# Reading a nanobody interface with carboxymethylenebutenolidase

The target is carboxymethylenebutenolidase from Alphaproteobacteria: MGENILLTSGDSHQLDAYKADPSGPPKGALVVIQEIFGVNSQIRSTVDHFAGLGYTAIAPALFDRVDKKIELGYNEDDFALGRETRGKITDDWITSDIGAAVQEVASAGKVSVIGFCFGGYATFVAACTVDGISAAMPFYGGGIAARLEDMKPKCPIQFHFGDKDAAIPLDDLQKIKDSLQDSPLYVYDDSGHGFTCDDRDSFNPGATERAFERAVAWMDEHAT

The starting binder is a nanobody: EVQLVESGGGVVQPGRSLRLSCAASGFTISLYWMHWVRQAPGKGLEWIGNILGADRREYNPSLKSLVTISRDDSTNTLYLQMNSLRAEDTAIYYCARSPFGSRSLDNLYWGKGTLVTVSS

The site centres on two helical stretches of the target, Ser45 to Leu53 and Pro205 to Val216, with nearby loops. It mixes hydrophobic side chains, such as Phe50 and Phe212, with acidic ones, such as Glu209 and Glu213. All three binding loops of the nanobody, CDR1, CDR2 and CDR3, reach it. Nanobody numbering simply follows the chain.

Every structure and outcome here comes from computation, and no affinity has been measured. Each candidate makes one or more replacements in the best design so far.

## Arginine 97 to lysine

Binder Arg97, in CDR3, forms a salt bridge with target Glu209. Does it matter if lysine supplies the charge?

Prediction: The replacement is expected to enhance affinity. Lys97 keeps the bridge, and binder Thr28 gains a hydrogen bond to target Glu213. The smaller charged group may let the binder settle better against this helix. This becomes the best design so far.

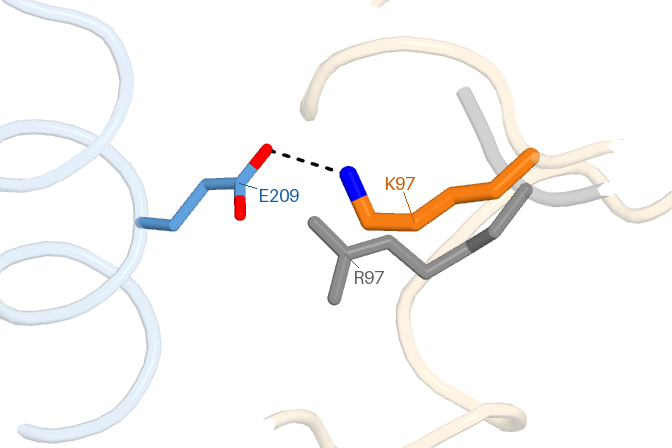
Arginine 97 to lysine beside target Glu209, with the old side chain gray, the new one orange and target residues blue. Each close-up shows one of several predicted models, with close polar atoms joined by dashes; the text counts only contacts that most of the models share.

## Arginine 56 to phenylalanine

In CDR2, binder Arg56 rests against target Met1 and Gly52 and hydrogen-bonds to the Asp21 backbone. What happens with phenylalanine here?

Prediction: This candidate underperforms in silico. The ring keeps the packing but cannot form the hydrogen bond, and binder Thr28 loses its bond too. These losses apparently outweigh new contacts from binder Phe100 to target Val216 and from binder Gly101 to target Ser45.

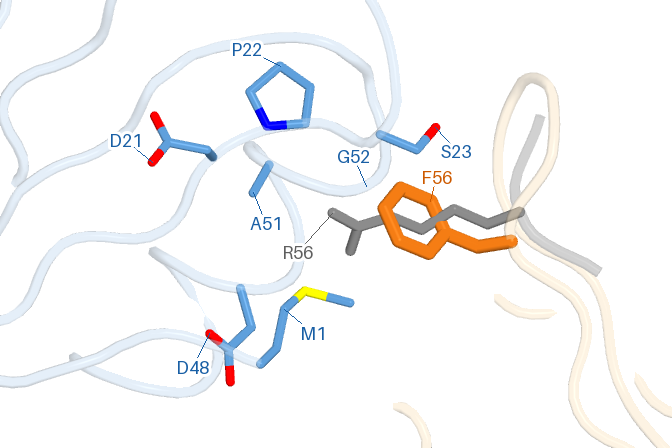
Arginine 56 to phenylalanine, with target Met1, Asp21 and Gly52.

## Serine 104 to arginine

Binder Ser104, in CDR3, has no consistent partner on the target. What does a long, positive arginine change?

Prediction: Expected affinity stays about the same, so serine remains. Arg104 only grazes target Asp198, probably too loosely for the opposite charges to contribute much.

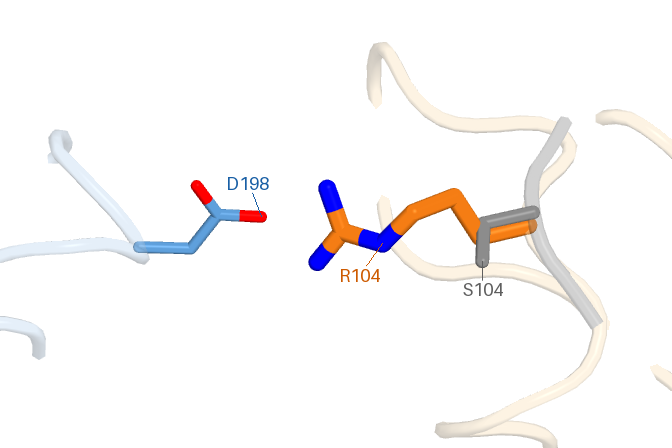
Serine 104 to arginine, with target Asp198.

## Arginine 56 to phenylalanine, arginine 57 to threonine, serine 104 to arginine

Binder Arg56 meets target Met1, Asp21 and Gly52, while binder Arg57 and Ser104 make no lasting contact. How do these three replacements fare together?

Prediction: They are expected to reduce affinity. Arg104 now forms salt bridges with target Asp198 and Asp199, and Phe56 lies against target Met1, Pro22, Ser23 and Gly52. The hydrogen bonds from binder positions 56 and 28 are gone, however, and the new contacts may not repay that cost.

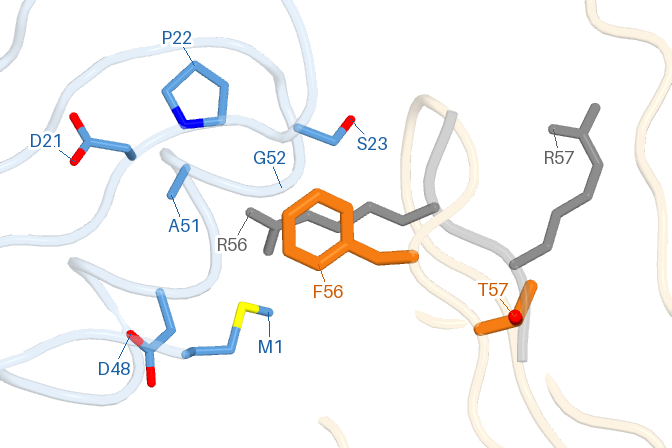
Arginine 56 to phenylalanine and arginine 57 to threonine, with target Met1, Pro22, Ser23 and Gly52.

## Glycine 101 to histidine

Binder Gly101, in CDR3, lightly brushes target Ser45 and His49. What follows from giving it a histidine side chain?

Prediction: The candidate underperforms badly in silico and has no reliable bound position. No contacts can be read, but the loop plausibly needs glycine's small size or backbone freedom here.

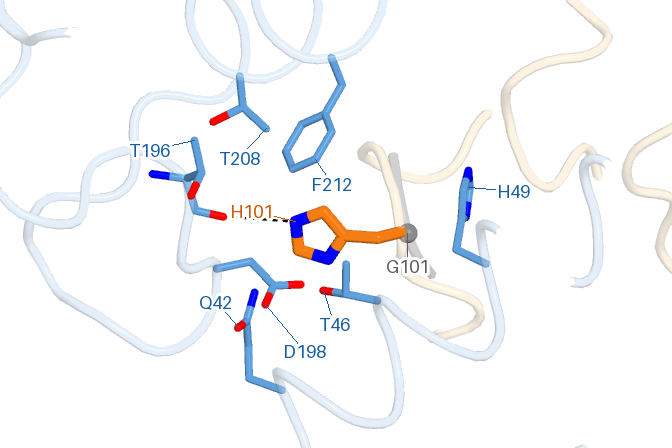
Glycine 101 to histidine, with target Thr46, His49 and Phe212.

## Tryptophan 33 to tyrosine

Binder Trp33, in CDR1, only just reaches target His49. How does a smaller aromatic residue compare?

Prediction: The two come out about level in silico, and tryptophan stays. Tyr33 packs against target His49, and CDR3 adds contacts with target Ser45, Asp198 and Val216, while binder Arg56 leaves target Met1. Added contacts need not improve a design.

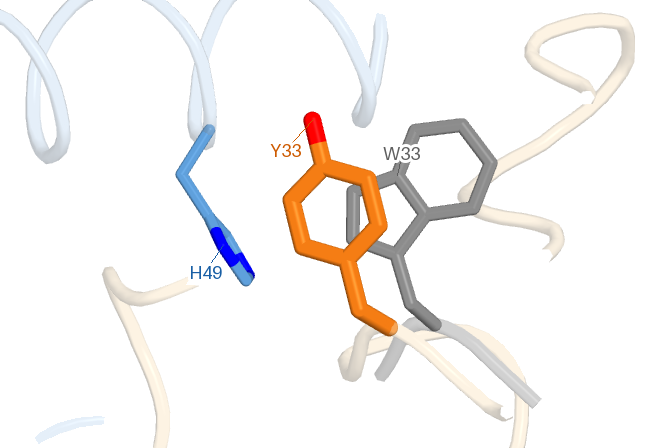
Tryptophan 33 to tyrosine, with target His49.

## Threonine 28 to lysine, phenylalanine 100 to threonine, serine 102 to histidine

Binder Thr28 hydrogen-bonds to target Glu213. In CDR3, Phe100 nestles among target His49, Phe50, Leu53 and Phe212, and binder Ser102 skims that same histidine. What if all three change?

Prediction: A large reduction in affinity is expected, and no dependable complex emerges. Removing the ring from its hydrophobic patch is a likely cause, though the other replacements may share the blame.

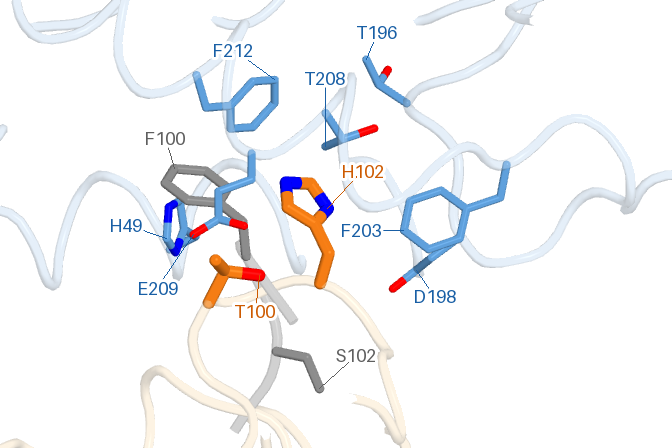
Phenylalanine 100 to threonine and serine 102 to histidine, with target His49, Asp198 and Phe212.

## Leucine 52 to asparagine

Binder Leu52, in CDR2, lies against target His49, Gly52 and Leu53. How does a polar residue of similar size fare?

Prediction: Asparagine underperforms in silico. It hydrogen-bonds to the backbone of target Asp48, and the binder shifts. Binder Arg56 gains a salt bridge to that aspartate, but CDR1 loses contacts with target His49 and Glu213. Leucine's nonpolar packing seems to keep the wider interface aligned.

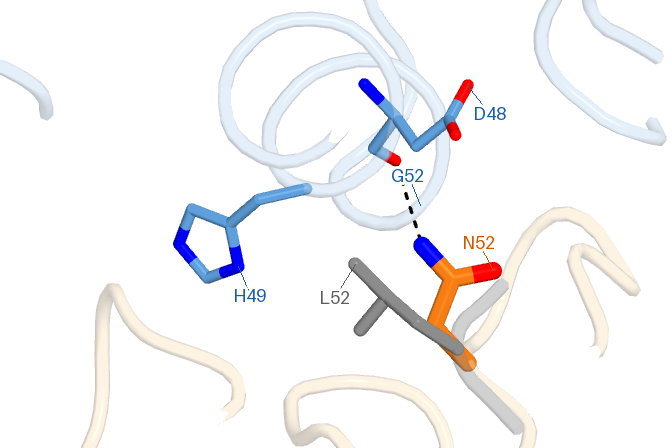
Leucine 52 to asparagine, with the old binder overlaid on the new pose beside target Asp48, His49 and Gly52.

## Glycine 53 to serine, arginine 56 to tyrosine, lysine 97 to arginine

Binder Gly53, in CDR2, grazes target Gly52. Binder Arg56 meets target Met1, Asp21 and Gly52, and binder Lys97 pairs with target Glu209. Where does this combination land?

Prediction: It is expected to reduce affinity sharply. Packing and the salt bridge persist, but the hydrogen bonds to target Asp21 and Glu213 disappear. Undoing the earlier lysine replacement may contribute, although the contacts do not explain so large a drop.

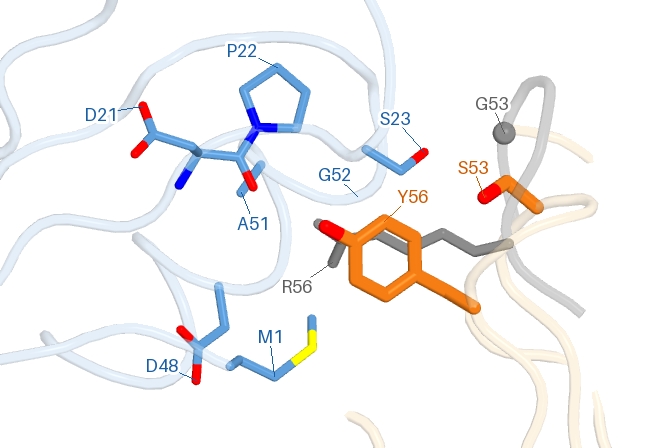
Arginine 56 to tyrosine and glycine 53 to serine, with target Met1, Asp21 and Gly52.

## Arginine 56 to serine

Binder Arg56 spans target Met1, Gly52 and the Asp21 backbone. What does a short, polar serine do instead?

Prediction: Reduced affinity is expected. Ser56 retains only a glancing contact with target Gly52, suggesting that it is too short to cover this surface.

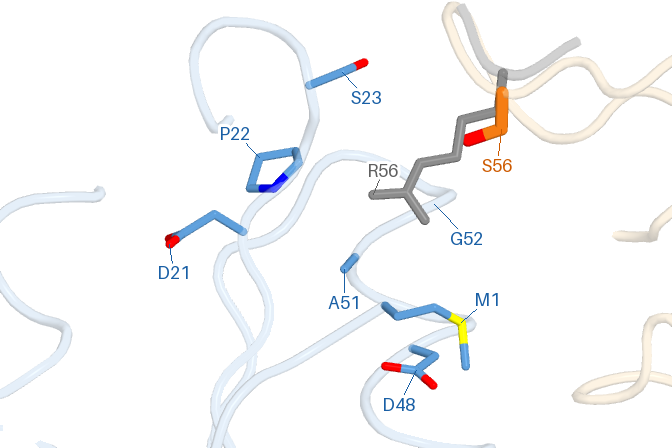
Arginine 56 to serine, with target Met1, Asp21 and Gly52.

## Glycine 53 to tyrosine, arginine 56 to asparagine, arginine 103 to isoleucine

Binder Gly53 and CDR3's Arg103 lightly touch target Gly52 and Met1, respectively, while binder Arg56 packs against both and bonds to target Asp21. What comes of replacing the three?

Prediction: In silico, the candidate underperforms by a wide margin. Tyr53 meets target Leu53 and Gly54, Asn56 hydrogen-bonds to target Ser23 and the Gly52 backbone, and Ile103 finds no stable partner. Removing two positive charges near an acidic surface may hurt, but no single cause is isolated.

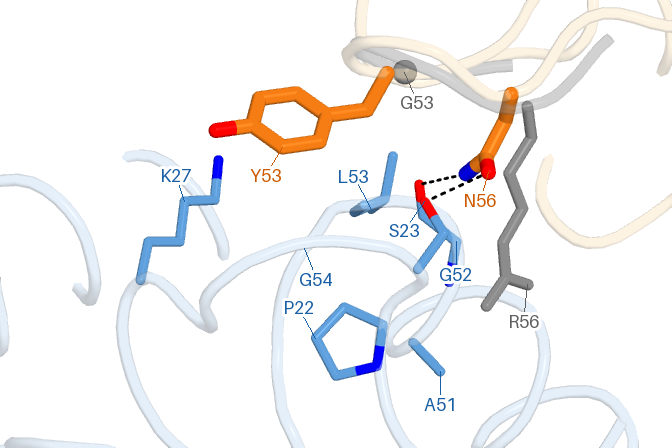
Arginine 56 to asparagine and glycine 53 to tyrosine, with target Ser23, Gly52, Leu53 and Gly54.

## Arginine 56 to tyrosine

Binder Arg56 combines packing against target Met1 and Gly52 with a hydrogen bond to Asp21. How does tyrosine alone compare?

Prediction: Tyrosine is expected to reduce affinity. It keeps the packing and bonds to the target backbone at Asp21 and Ser23, so local contacts do not explain the result. The missing charge may matter, as may the loss of binder Thr28's bond to target Glu213.

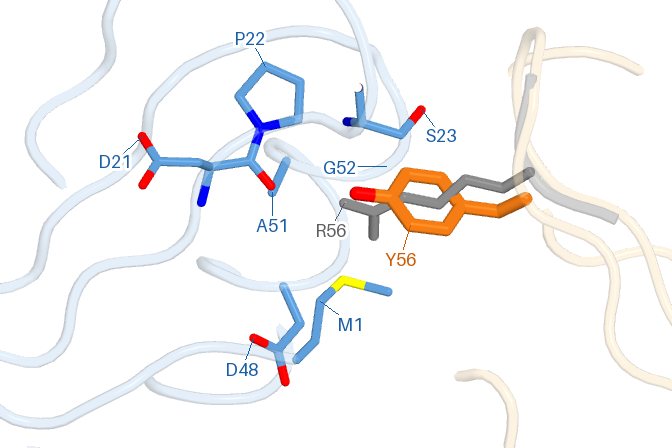
Arginine 56 to tyrosine, with target Met1, Asp21, Ser23 and Gly52.

## Aspartate 55 to leucine, phenylalanine 100 to leucine, glycine 101 to threonine

Binder Asp55, in CDR2, hydrogen-bonds to target Ser23. Binder Phe100 occupies the patch around target Phe50 and Phe212, and binder Gly101 skims target Ser45 and His49. How does the interface respond to these replacements?

Prediction: Affinity is expected to fall steeply, and the binder cannot be placed with confidence. This fits the earlier candidates that alter positions 100 or 101, although the three effects cannot be separated.

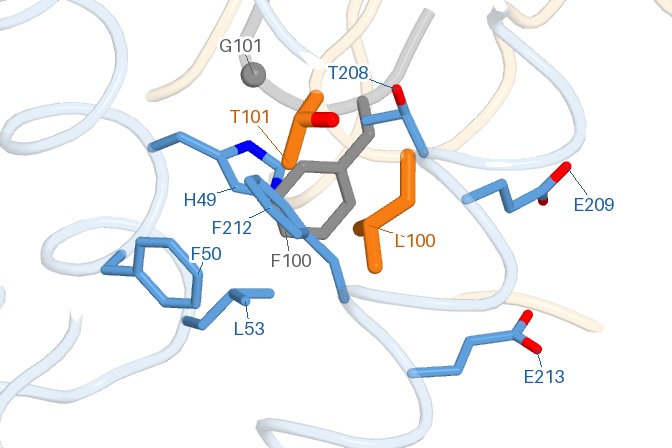
Phenylalanine 100 to leucine and glycine 101 to threonine, with target His49, Phe50, Leu53 and Phe212.

## Leucine 52 to aspartate

Binder Leu52 covers target His49, Gly52 and Leu53. What does a negative charge do here?

Prediction: Aspartate underperforms severely in silico, leaving no trustworthy bound arrangement. Burying a charge probably costs even more than burying neutral asparagine, which would account for both results at this position.

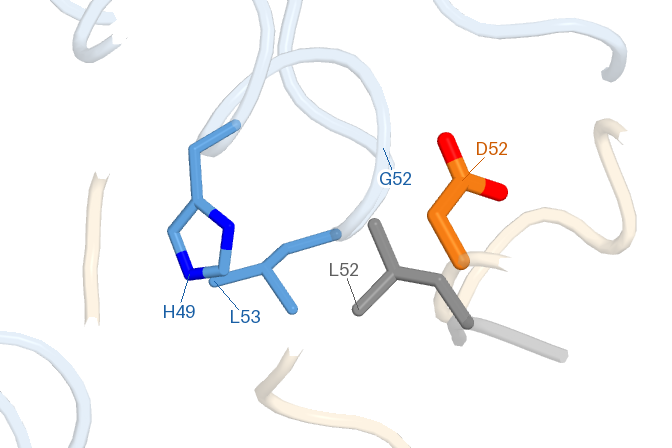
Leucine 52 to aspartate, with target His49, Gly52 and Leu53.

## Isoleucine 29 to phenylalanine, arginine 56 to phenylalanine, asparagine 107 to histidine

Binder Ile29, in CDR1, and Asn107, in CDR3, make no sustained target contact, while Arg56 meets target Met1, Asp21 and Gly52. What happens with rings at all three positions?

Prediction: The combination outperforms in silico and becomes the best design so far. His107 packs against target Asp198 and Phe203, and Phe56 against target Met1, Pro22, Ala51 and Gly52. Phe29 stays off the target. Binder Asp55, Phe100 and Gly101 also gain contacts.

Since Phe56 alone underperforms, the gain presumably depends on one or both companions. His107 offers a visible explanation, but an indirect effect of Phe29 remains possible.

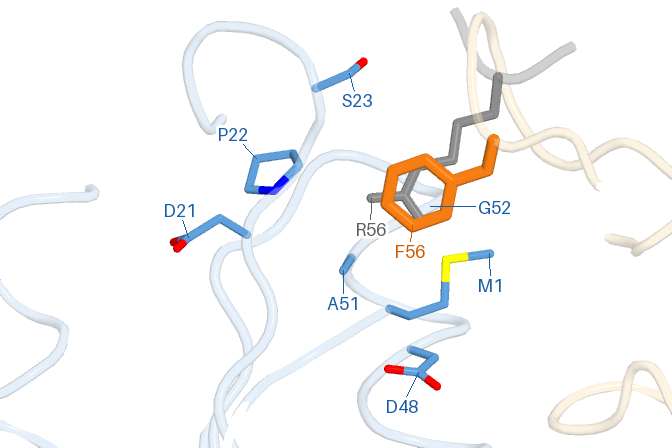
Arginine 56 to phenylalanine, with target Met1, Pro22, Ala51 and Gly52.

## Tryptophan 33 to tyrosine, arginine 57 to threonine, lysine 97 to arginine

Binder Trp33 now rests on target Met1, binder Arg57 has no regular partner, and binder Lys97 pairs with target Glu209. How do these replacements fare in this setting?

Prediction: Together they are expected to reduce affinity, and none is kept. Tyr33 meets target His49 instead of Met1, Arg97 keeps the salt bridge, and binder Asp55 loses its packing against target Ser23. The earlier preference for lysine makes position 97 a suspect, without proving it responsible.

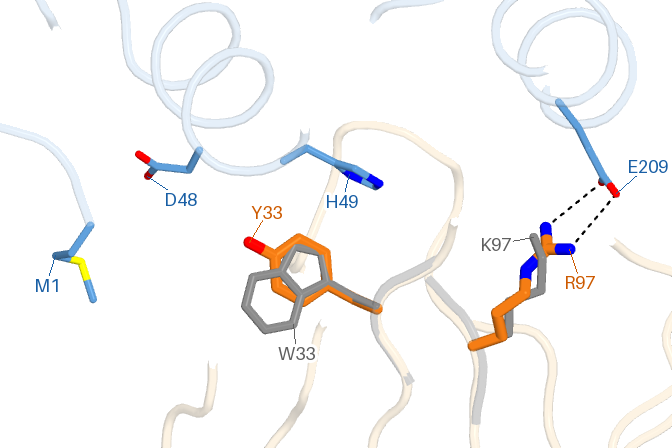
Tryptophan 33 to tyrosine and lysine 97 to arginine, with target Met1, His49 and Glu209.

## What this target wants from a binder

The best design overall carries isoleucine 29 to phenylalanine, arginine 56 to phenylalanine, arginine 97 to lysine and asparagine 107 to histidine. It far outperforms the start in silico, with a confidently predicted interface.

Its sequence is: EVQLVESGGGVVQPGRSLRLSCAASGFTFSLYWMHWVRQAPGKGLEWIGNILGADFREYNPSLKSLVTISRDDSTNTLYLQMNSLRAEDTAIYYCAKSPFGSRSLDHLYWGKGTLVTVSS

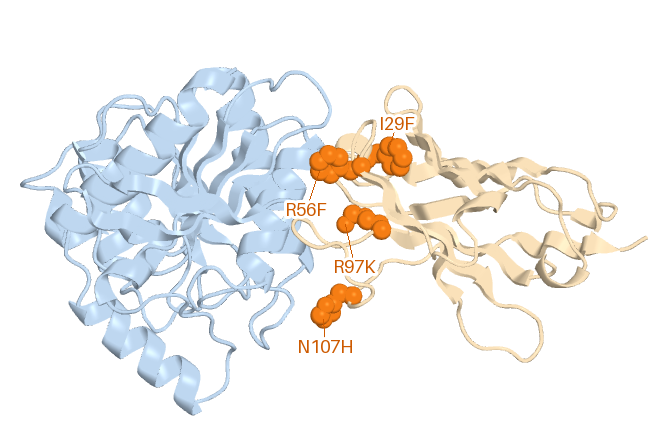
The final complex, with the target pale blue, the binder pale orange and side chains that differ from the start as orange spheres.

The predictions favor a nonpolar centre. Binder Leu52 covers target His49, Gly52 and Leu53, while binder Phe100 sets its ring among target His49, Phe50, Leu53, Phe212 and Val216. Beside it, the small binder Gly101 offers backbone hydrogen bonds to target Ser45 and His49.

Around that centre, they favor polar partners for the target's acids. Binder Lys97, preferred over arginine, pairs with target Glu209, and binder Arg103 with target Asp48. Binder Thr28 and Tyr32 hydrogen-bond to target Glu213. At the edges, binder Phe56 near target Met1 and binder His107 near target Phe203 are favored as a set with binder Phe29. Without those companions, arginine beats every alternative tried at position 56.

The predictions argue against asparagine or aspartate at binder position 52, against bulk at 101 and, from combined replacements only, against removing the ring at 100. They also caution against trusting an added salt bridge or hydrogen bond without checking what the rest of the interface gives up.